Biochemist: The target is CheW, a chemotaxis coupling protein from Bacillales. Its sequence is: MEENSESGQYVVFSIAEQVYALYIDQVIEIIRMQTITEVPEISFHIAGVINLRGKILPVVHLRKRFAMPGAPFTKKTRIVIVHFEGEQVGLIVDEVRMVTLVHDENIDPAPDMFNYVEQDCFEGFASTENGLVGILHLKRVLLEHIPEGEGGVKA

The starting minibinder is: SEAEKVEEYLAAFKAIYKFWKKLFEEGFMSEREFRKKVKKLRDRLEDFIEALENGESASEWLRRKRRQ

Where do they meet?

Structural biologist: The binder's first helix lies across the target's Val49, Ile56, Pro58, Phe84 and Val89, a hydrophobic patch of strand residues bordered by glutamate-bearing loops. All structures and binding effects here are computed, not measured.

Biochemist: Phe19, in that helix, touches the target's Ile46, Pro58, Phe84, Val89 and Leu142. What would you expect p.Phe19Asp to do to binding?

Structural biologist: Probably weaken it greatly. No reliable pose emerges, likely because burying a charge among hydrophobic side chains is costly.

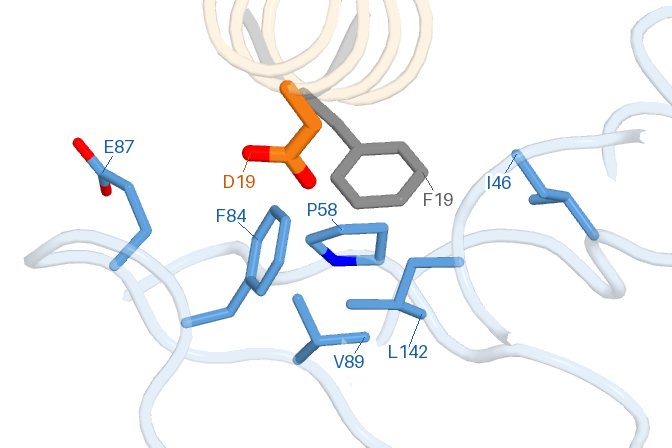
The swap p.Phe19Asp (old side chain gray, new orange) with target residues in blue, including Ile46, Pro58 and Phe84. Only one of the repeated predictions is pictured each time, with dashes for its possible hydrogen bonds; only those that persist from model to model count as bonds in the text.

Biochemist: Ala11, in the same helix, rests on target Ile56. Would p.Ala11Gly be expected to raise or lower binding?

Structural biologist: Likely neither, so alanine stays. Glycine only grazes Ile56, suggesting the methyl contributes little.

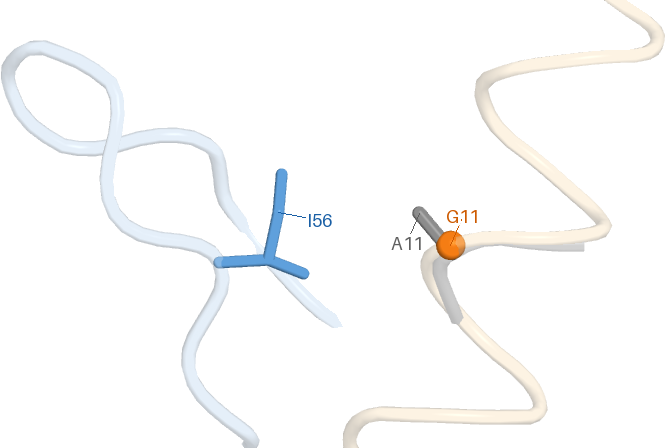
The swap p.Ala11Gly beside target Ile56.

Biochemist: Back at Phe19's hydrophobic patch, might the p.Phe19Ile candidate be expected to bind more poorly?

Structural biologist: Yes, poorer binding is expected. Isoleucine touches target Phe84, Glu87 and Val89 but loses Ile46, Pro58 and Leu142. It apparently lacks the ring's reach, and new hydrogen bonds elsewhere don't compensate.

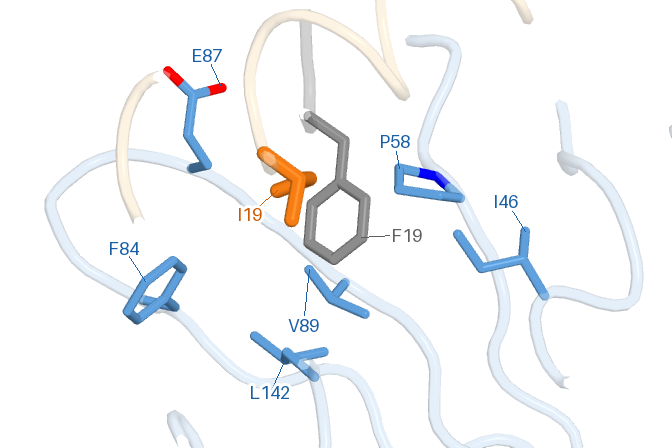
The swap p.Phe19Ile among target Ile46, Pro58, Phe84 and Val89.

Biochemist: Ala12, in the first helix, sits against target Val49. Would p.Ala12Met be a gain or a loss?

Structural biologist: A large predicted loss, with no dependable placement. Methionine probably doesn't fit where the helix lies so close.

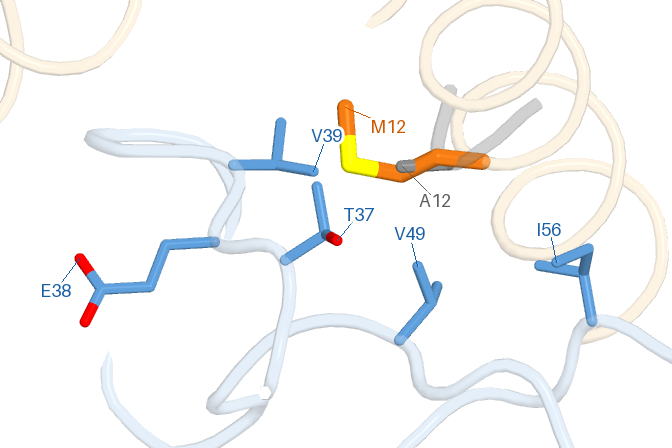
The swap p.Ala12Met near target Thr37, Val39 and Val49.

Biochemist: Tyr9 touches target Thr37, Ala12 meets target Val49, and the third helix's Arg66 pairs with target Glu38. What should p.Tyr9Arg, p.Ala12Leu and p.Arg66His do together?

Structural biologist: They are predicted to weaken binding sharply. The pose is uncertain. Crowding at position 12 is plausible, but no swap is isolated.

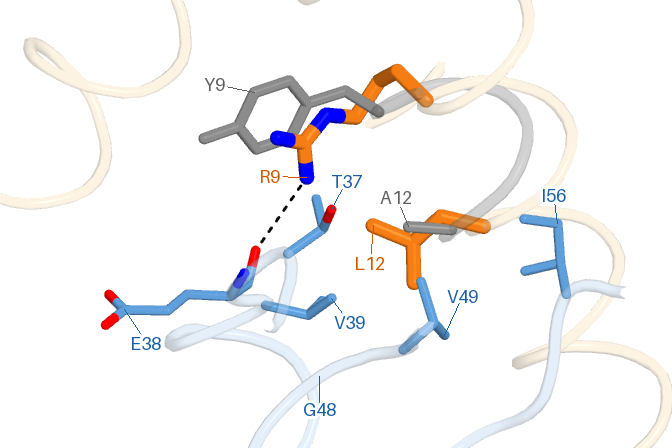
The swaps p.Ala12Leu and p.Tyr9Arg near target Thr37, Glu38 and Val49.

Biochemist: The first helix's Phe13 leans on target Val39. Is p.Phe13Met predicted to raise or lower binding?

Structural biologist: Neither, most likely, so phenylalanine stays. Methionine keeps that contact, and a flexible hydrophobic chain seems sufficient.

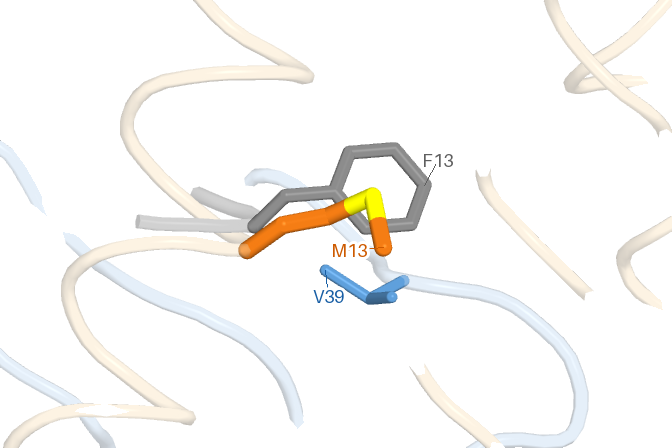
The swap p.Phe13Met beside target Val39.

Biochemist: Along that helix, Ala11, Ala12 and Leu23 touch target Ile56, Val49 and Phe84, respectively. Might a candidate with p.Ala11Ile, p.Ala12Leu and p.Leu23Arg be expected to bind more poorly?

Structural biologist: Yes, far poorer binding is expected, with no trustworthy pose. Bulk at 12 is again suspect, though either other swap could contribute.

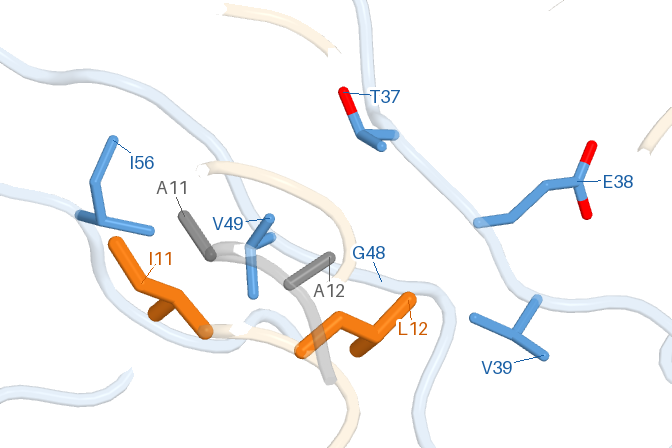
The swaps p.Ala12Leu and p.Ala11Ile near target Val49 and Ile56.

Biochemist: Glu8, earlier in the helix, just brushes target Thr37. Is p.Glu8Leu a gain or a loss?

Structural biologist: A predicted loss. Leucine settles against Thr37, while binder Glu33 loses target His145. The contacts don't clearly explain the result.

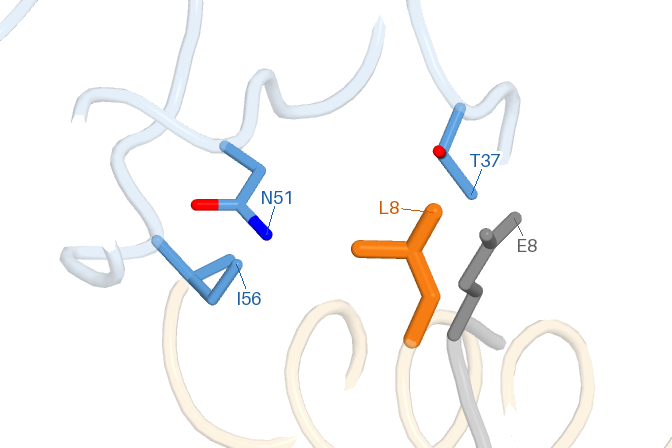
The swap p.Glu8Leu with target Thr37, Asn51 and Ile56.

Biochemist: Besides Glu8 near target Thr37, Ala15 meets target Ile56, and the third helix's Leu62 touches target Glu38 and Pro40. What would p.Glu8Lys, p.Ala15Gln and p.Leu62Gln do?

Structural biologist: They are expected to weaken binding. This candidate can't be placed reliably. Making hydrophobic contacts polar may hurt, but the effects aren't separable.

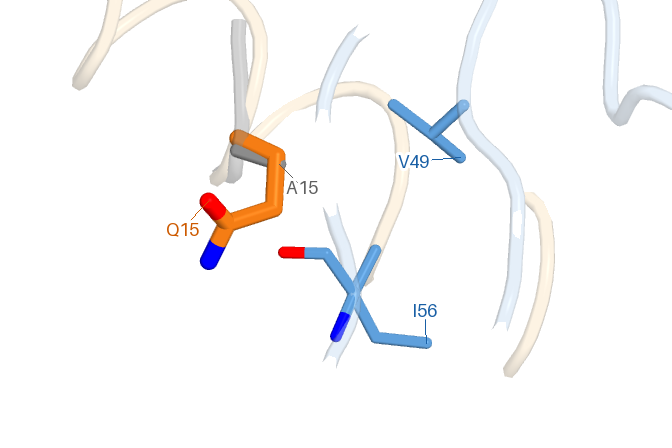
The swap p.Ala15Gln near target Val49 and Ile56.

Biochemist: Phe28, in the loop after the first helix, contacts target Phe84 and Lys139. Relative to the current lead, still the starting design, would p.Phe28Leu be expected to raise or lower binding?

Structural biologist: Raise it, most likely, making this the current lead. Leucine keeps both contacts, adds target Leu143 and forms a backbone-to-backbone hydrogen bond with target Glu144. The smaller side chain may let the loop settle closer.

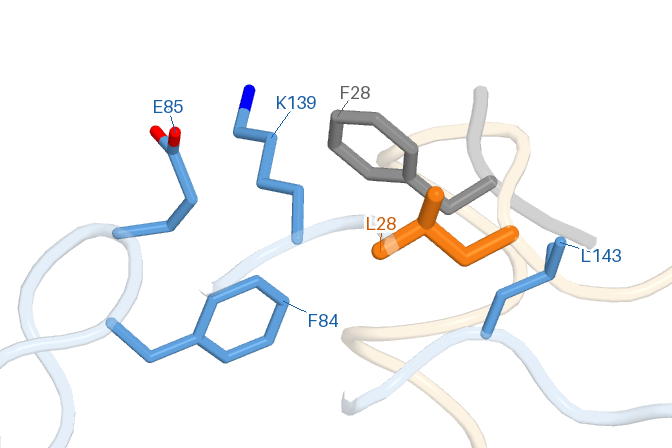
The swap p.Phe28Leu among target Phe84, Lys139 and Leu143.

Biochemist: Glu26, late in the first helix, touches target Phe84 and the like-charged Glu85, and forms a salt bridge with target Lys139. Might the p.Glu26Tyr candidate be expected to bind more poorly?

Structural biologist: Yes, that's the prediction. Tyrosine retains only Glu85, and binder Leu28 loses its backbone hydrogen bond. The ring may disturb the loop as well as costing the salt bridge.

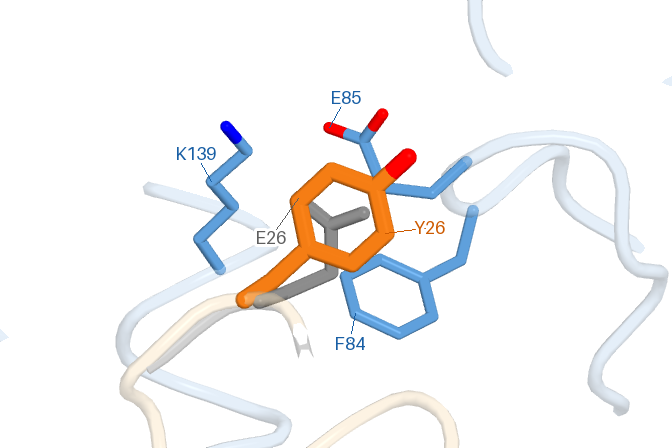
The swap p.Glu26Tyr with target Phe84, Glu85 and Lys139.

Biochemist: Gln68, at the binder's tail, scarcely reaches target Glu41. Would p.Gln68Gly be a gain or a loss?

Structural biologist: Neither is predicted, so glutamine stays. Glycine makes no lasting contact, suggesting a peripheral position.

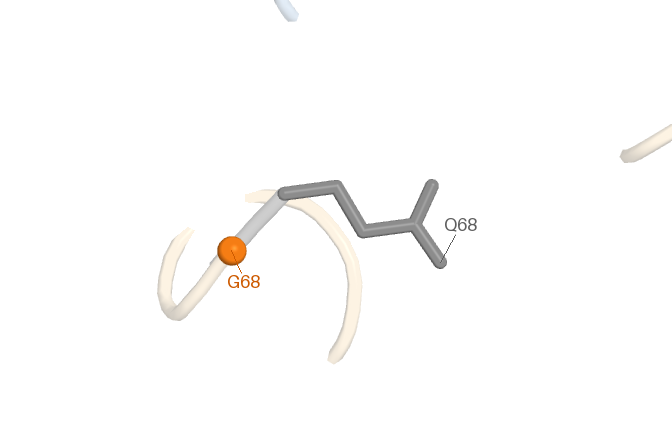
The swap p.Gln68Gly, with no target residue close enough to draw.

Biochemist: The first helix's Tyr9 rests on target Thr37. What do you expect from p.Tyr9Gln?

Structural biologist: Stronger binding is predicted, and the swap joins the current lead. Glutamine hydrogen-bonds to the backbone of target Glu38, which may suit this loop better than aromatic packing.

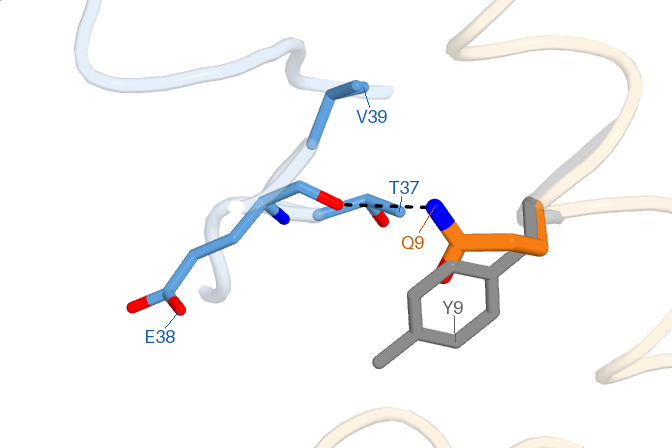
The swap p.Tyr9Gln beside target Thr37, Glu38 and Val39.

Biochemist: Glu33, in the second helix, sits near the like charge of target Glu144. Is p.Glu33Trp predicted to raise or lower binding?

Structural biologist: Likely neither, so it isn't kept. Tryptophan lies against Glu144; perhaps the repulsion it removes is mild.

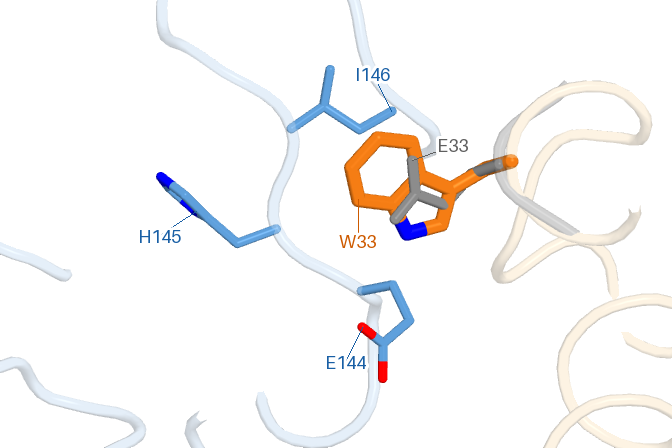
The swap p.Glu33Trp near target Glu144, His145 and Ile146.

Biochemist: Phe19 now touches target Ile46, Pro58 and Val89, Glu26 pairs with target Lys139, and the loop's Met29 meets target Glu144. Might a candidate combining p.Phe19Leu, p.Glu26Tyr and p.Met29Val be expected to bind more poorly?

Structural biologist: Yes, much poorer binding is expected. Leu19 touches target Pro58 and Phe84, Tyr26 keeps only target Glu85, and Val29 has no stable contact. Binder Leu28's hydrogen bond disappears again. Tyrosine is unfavorable alone, and the others may compound that.

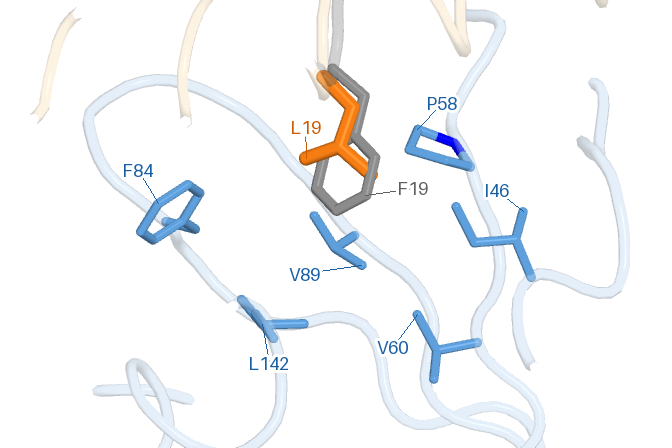
The swap p.Phe19Leu among target Ile46, Pro58, Phe84 and Val89.

Biochemist: The second helix's Arg44 touches target Ile42 and forms a salt bridge with target Glu41. Is p.Arg44Lys a gain or a loss?

Structural biologist: Neither, by prediction, so arginine stays. Lysine preserves both interactions, probably because it is also long and positive.

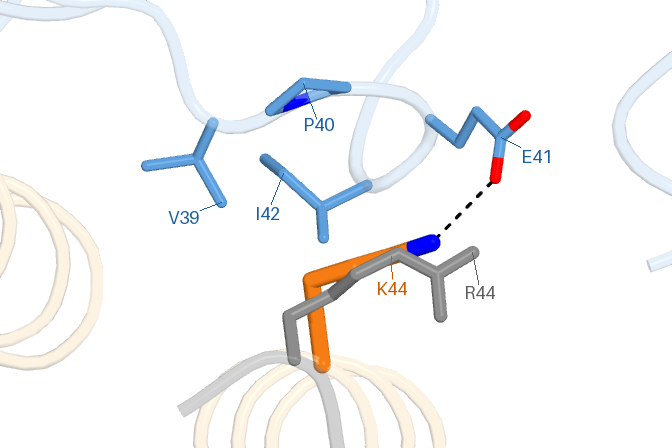
The swap p.Arg44Lys beside target Glu41 and Ile42.

Biochemist: Ala12 touches target Thr37 and Val49, Phe19 occupies the hydrophobic patch, and Leu28 meets target Phe84, Lys139, Leu143 and Glu144. What would p.Ala12Gly, p.Phe19Leu and p.Leu28Val do?

Structural biologist: Probably nothing overall, so the current lead stands. Gly12 makes only glancing contacts, Leu19 touches target Pro58 and Phe84, and Val28 keeps target Lys139 and Leu143 without the backbone bond. New contacts, including binder Glu8's hydrogen bond to target Thr37, may compensate.

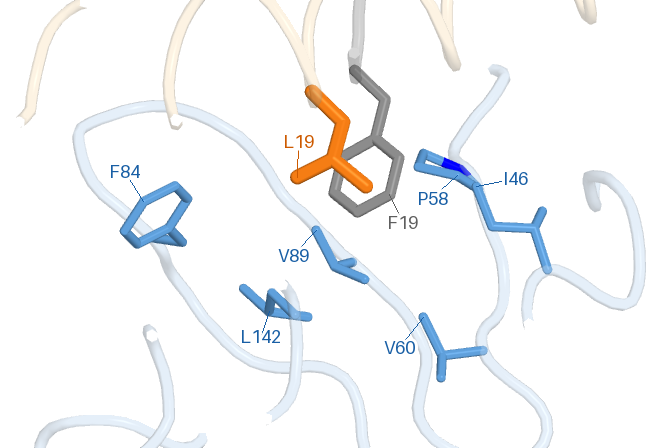
The swap p.Phe19Leu with target Pro58, Val60 and Phe84.

Biochemist: The first helix's Trp20 lies on target Ile42 and Ile46, while Glu26 and Arg44 pair with target Lys139 and Glu41. Would p.Trp20Tyr, p.Glu26Ser and p.Arg44Gly be expected to raise or lower binding?

Structural biologist: Raise it, most likely, and all three are kept. Tyr20 retains target Ile46 and hydrogen-bonds to target Ser43's side chain and backbone. Binder Lys37 also bonds to Ser43. Ser26 only skims the target and Gly44 makes no lasting contact, so both salt bridges go. The new bonds may outweigh them, but no swap earns credit alone.

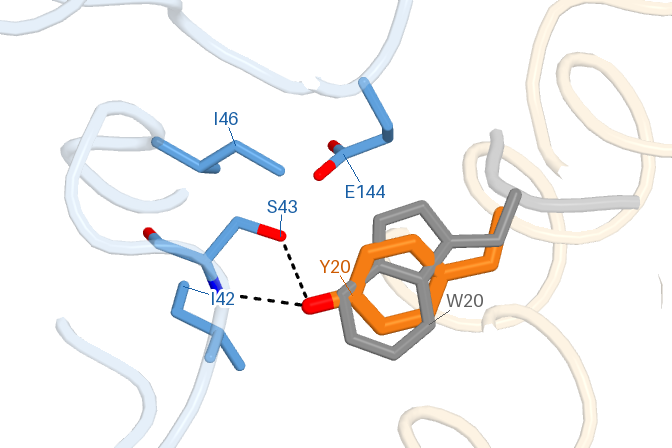
The swap p.Trp20Tyr near target Ile42, Ser43 and Ile46.

Biochemist: Which candidate is best overall?

Structural biologist: That one, predicted to bind far better than the start. It carries p.Tyr9Gln, p.Trp20Tyr, p.Glu26Ser, p.Phe28Leu and p.Arg44Gly: SEAEKVEEQLAAFKAIYKFYKKLFESGLMSEREFRKKVKKLRDGLEDFIEALENGESASEWLRRKRRQ

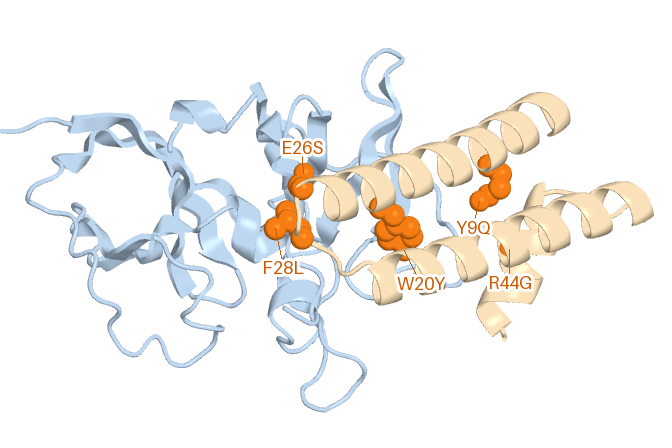
The final complex, with target pale blue, binder pale orange and side chains that differ from the start as orange spheres.

Biochemist: So what does this target want?

Structural biologist: The predictions favor a hydrophobic face on the first helix. Phe19 reaches across target Ile46, Pro58, Val60, Phe84 and Val89, a small residue at 12 sits beside Ile16 on target Val49, and phenylalanine or methionine at 13 covers target Val39. Leucine at 28 brings the loop against target Leu143 and Glu144, while the third helix rests on target Pro40.

At the edges, they favor hydrogen bonds to the target's loops: glutamine at 9 and, at least alongside its companion swaps, tyrosine at 20. The salt bridges from 26 and 44 appear dispensable in that combination. The predictions disfavor bulk at 12, aspartate or isoleucine at 19, leucine at 8 and tyrosine at 26.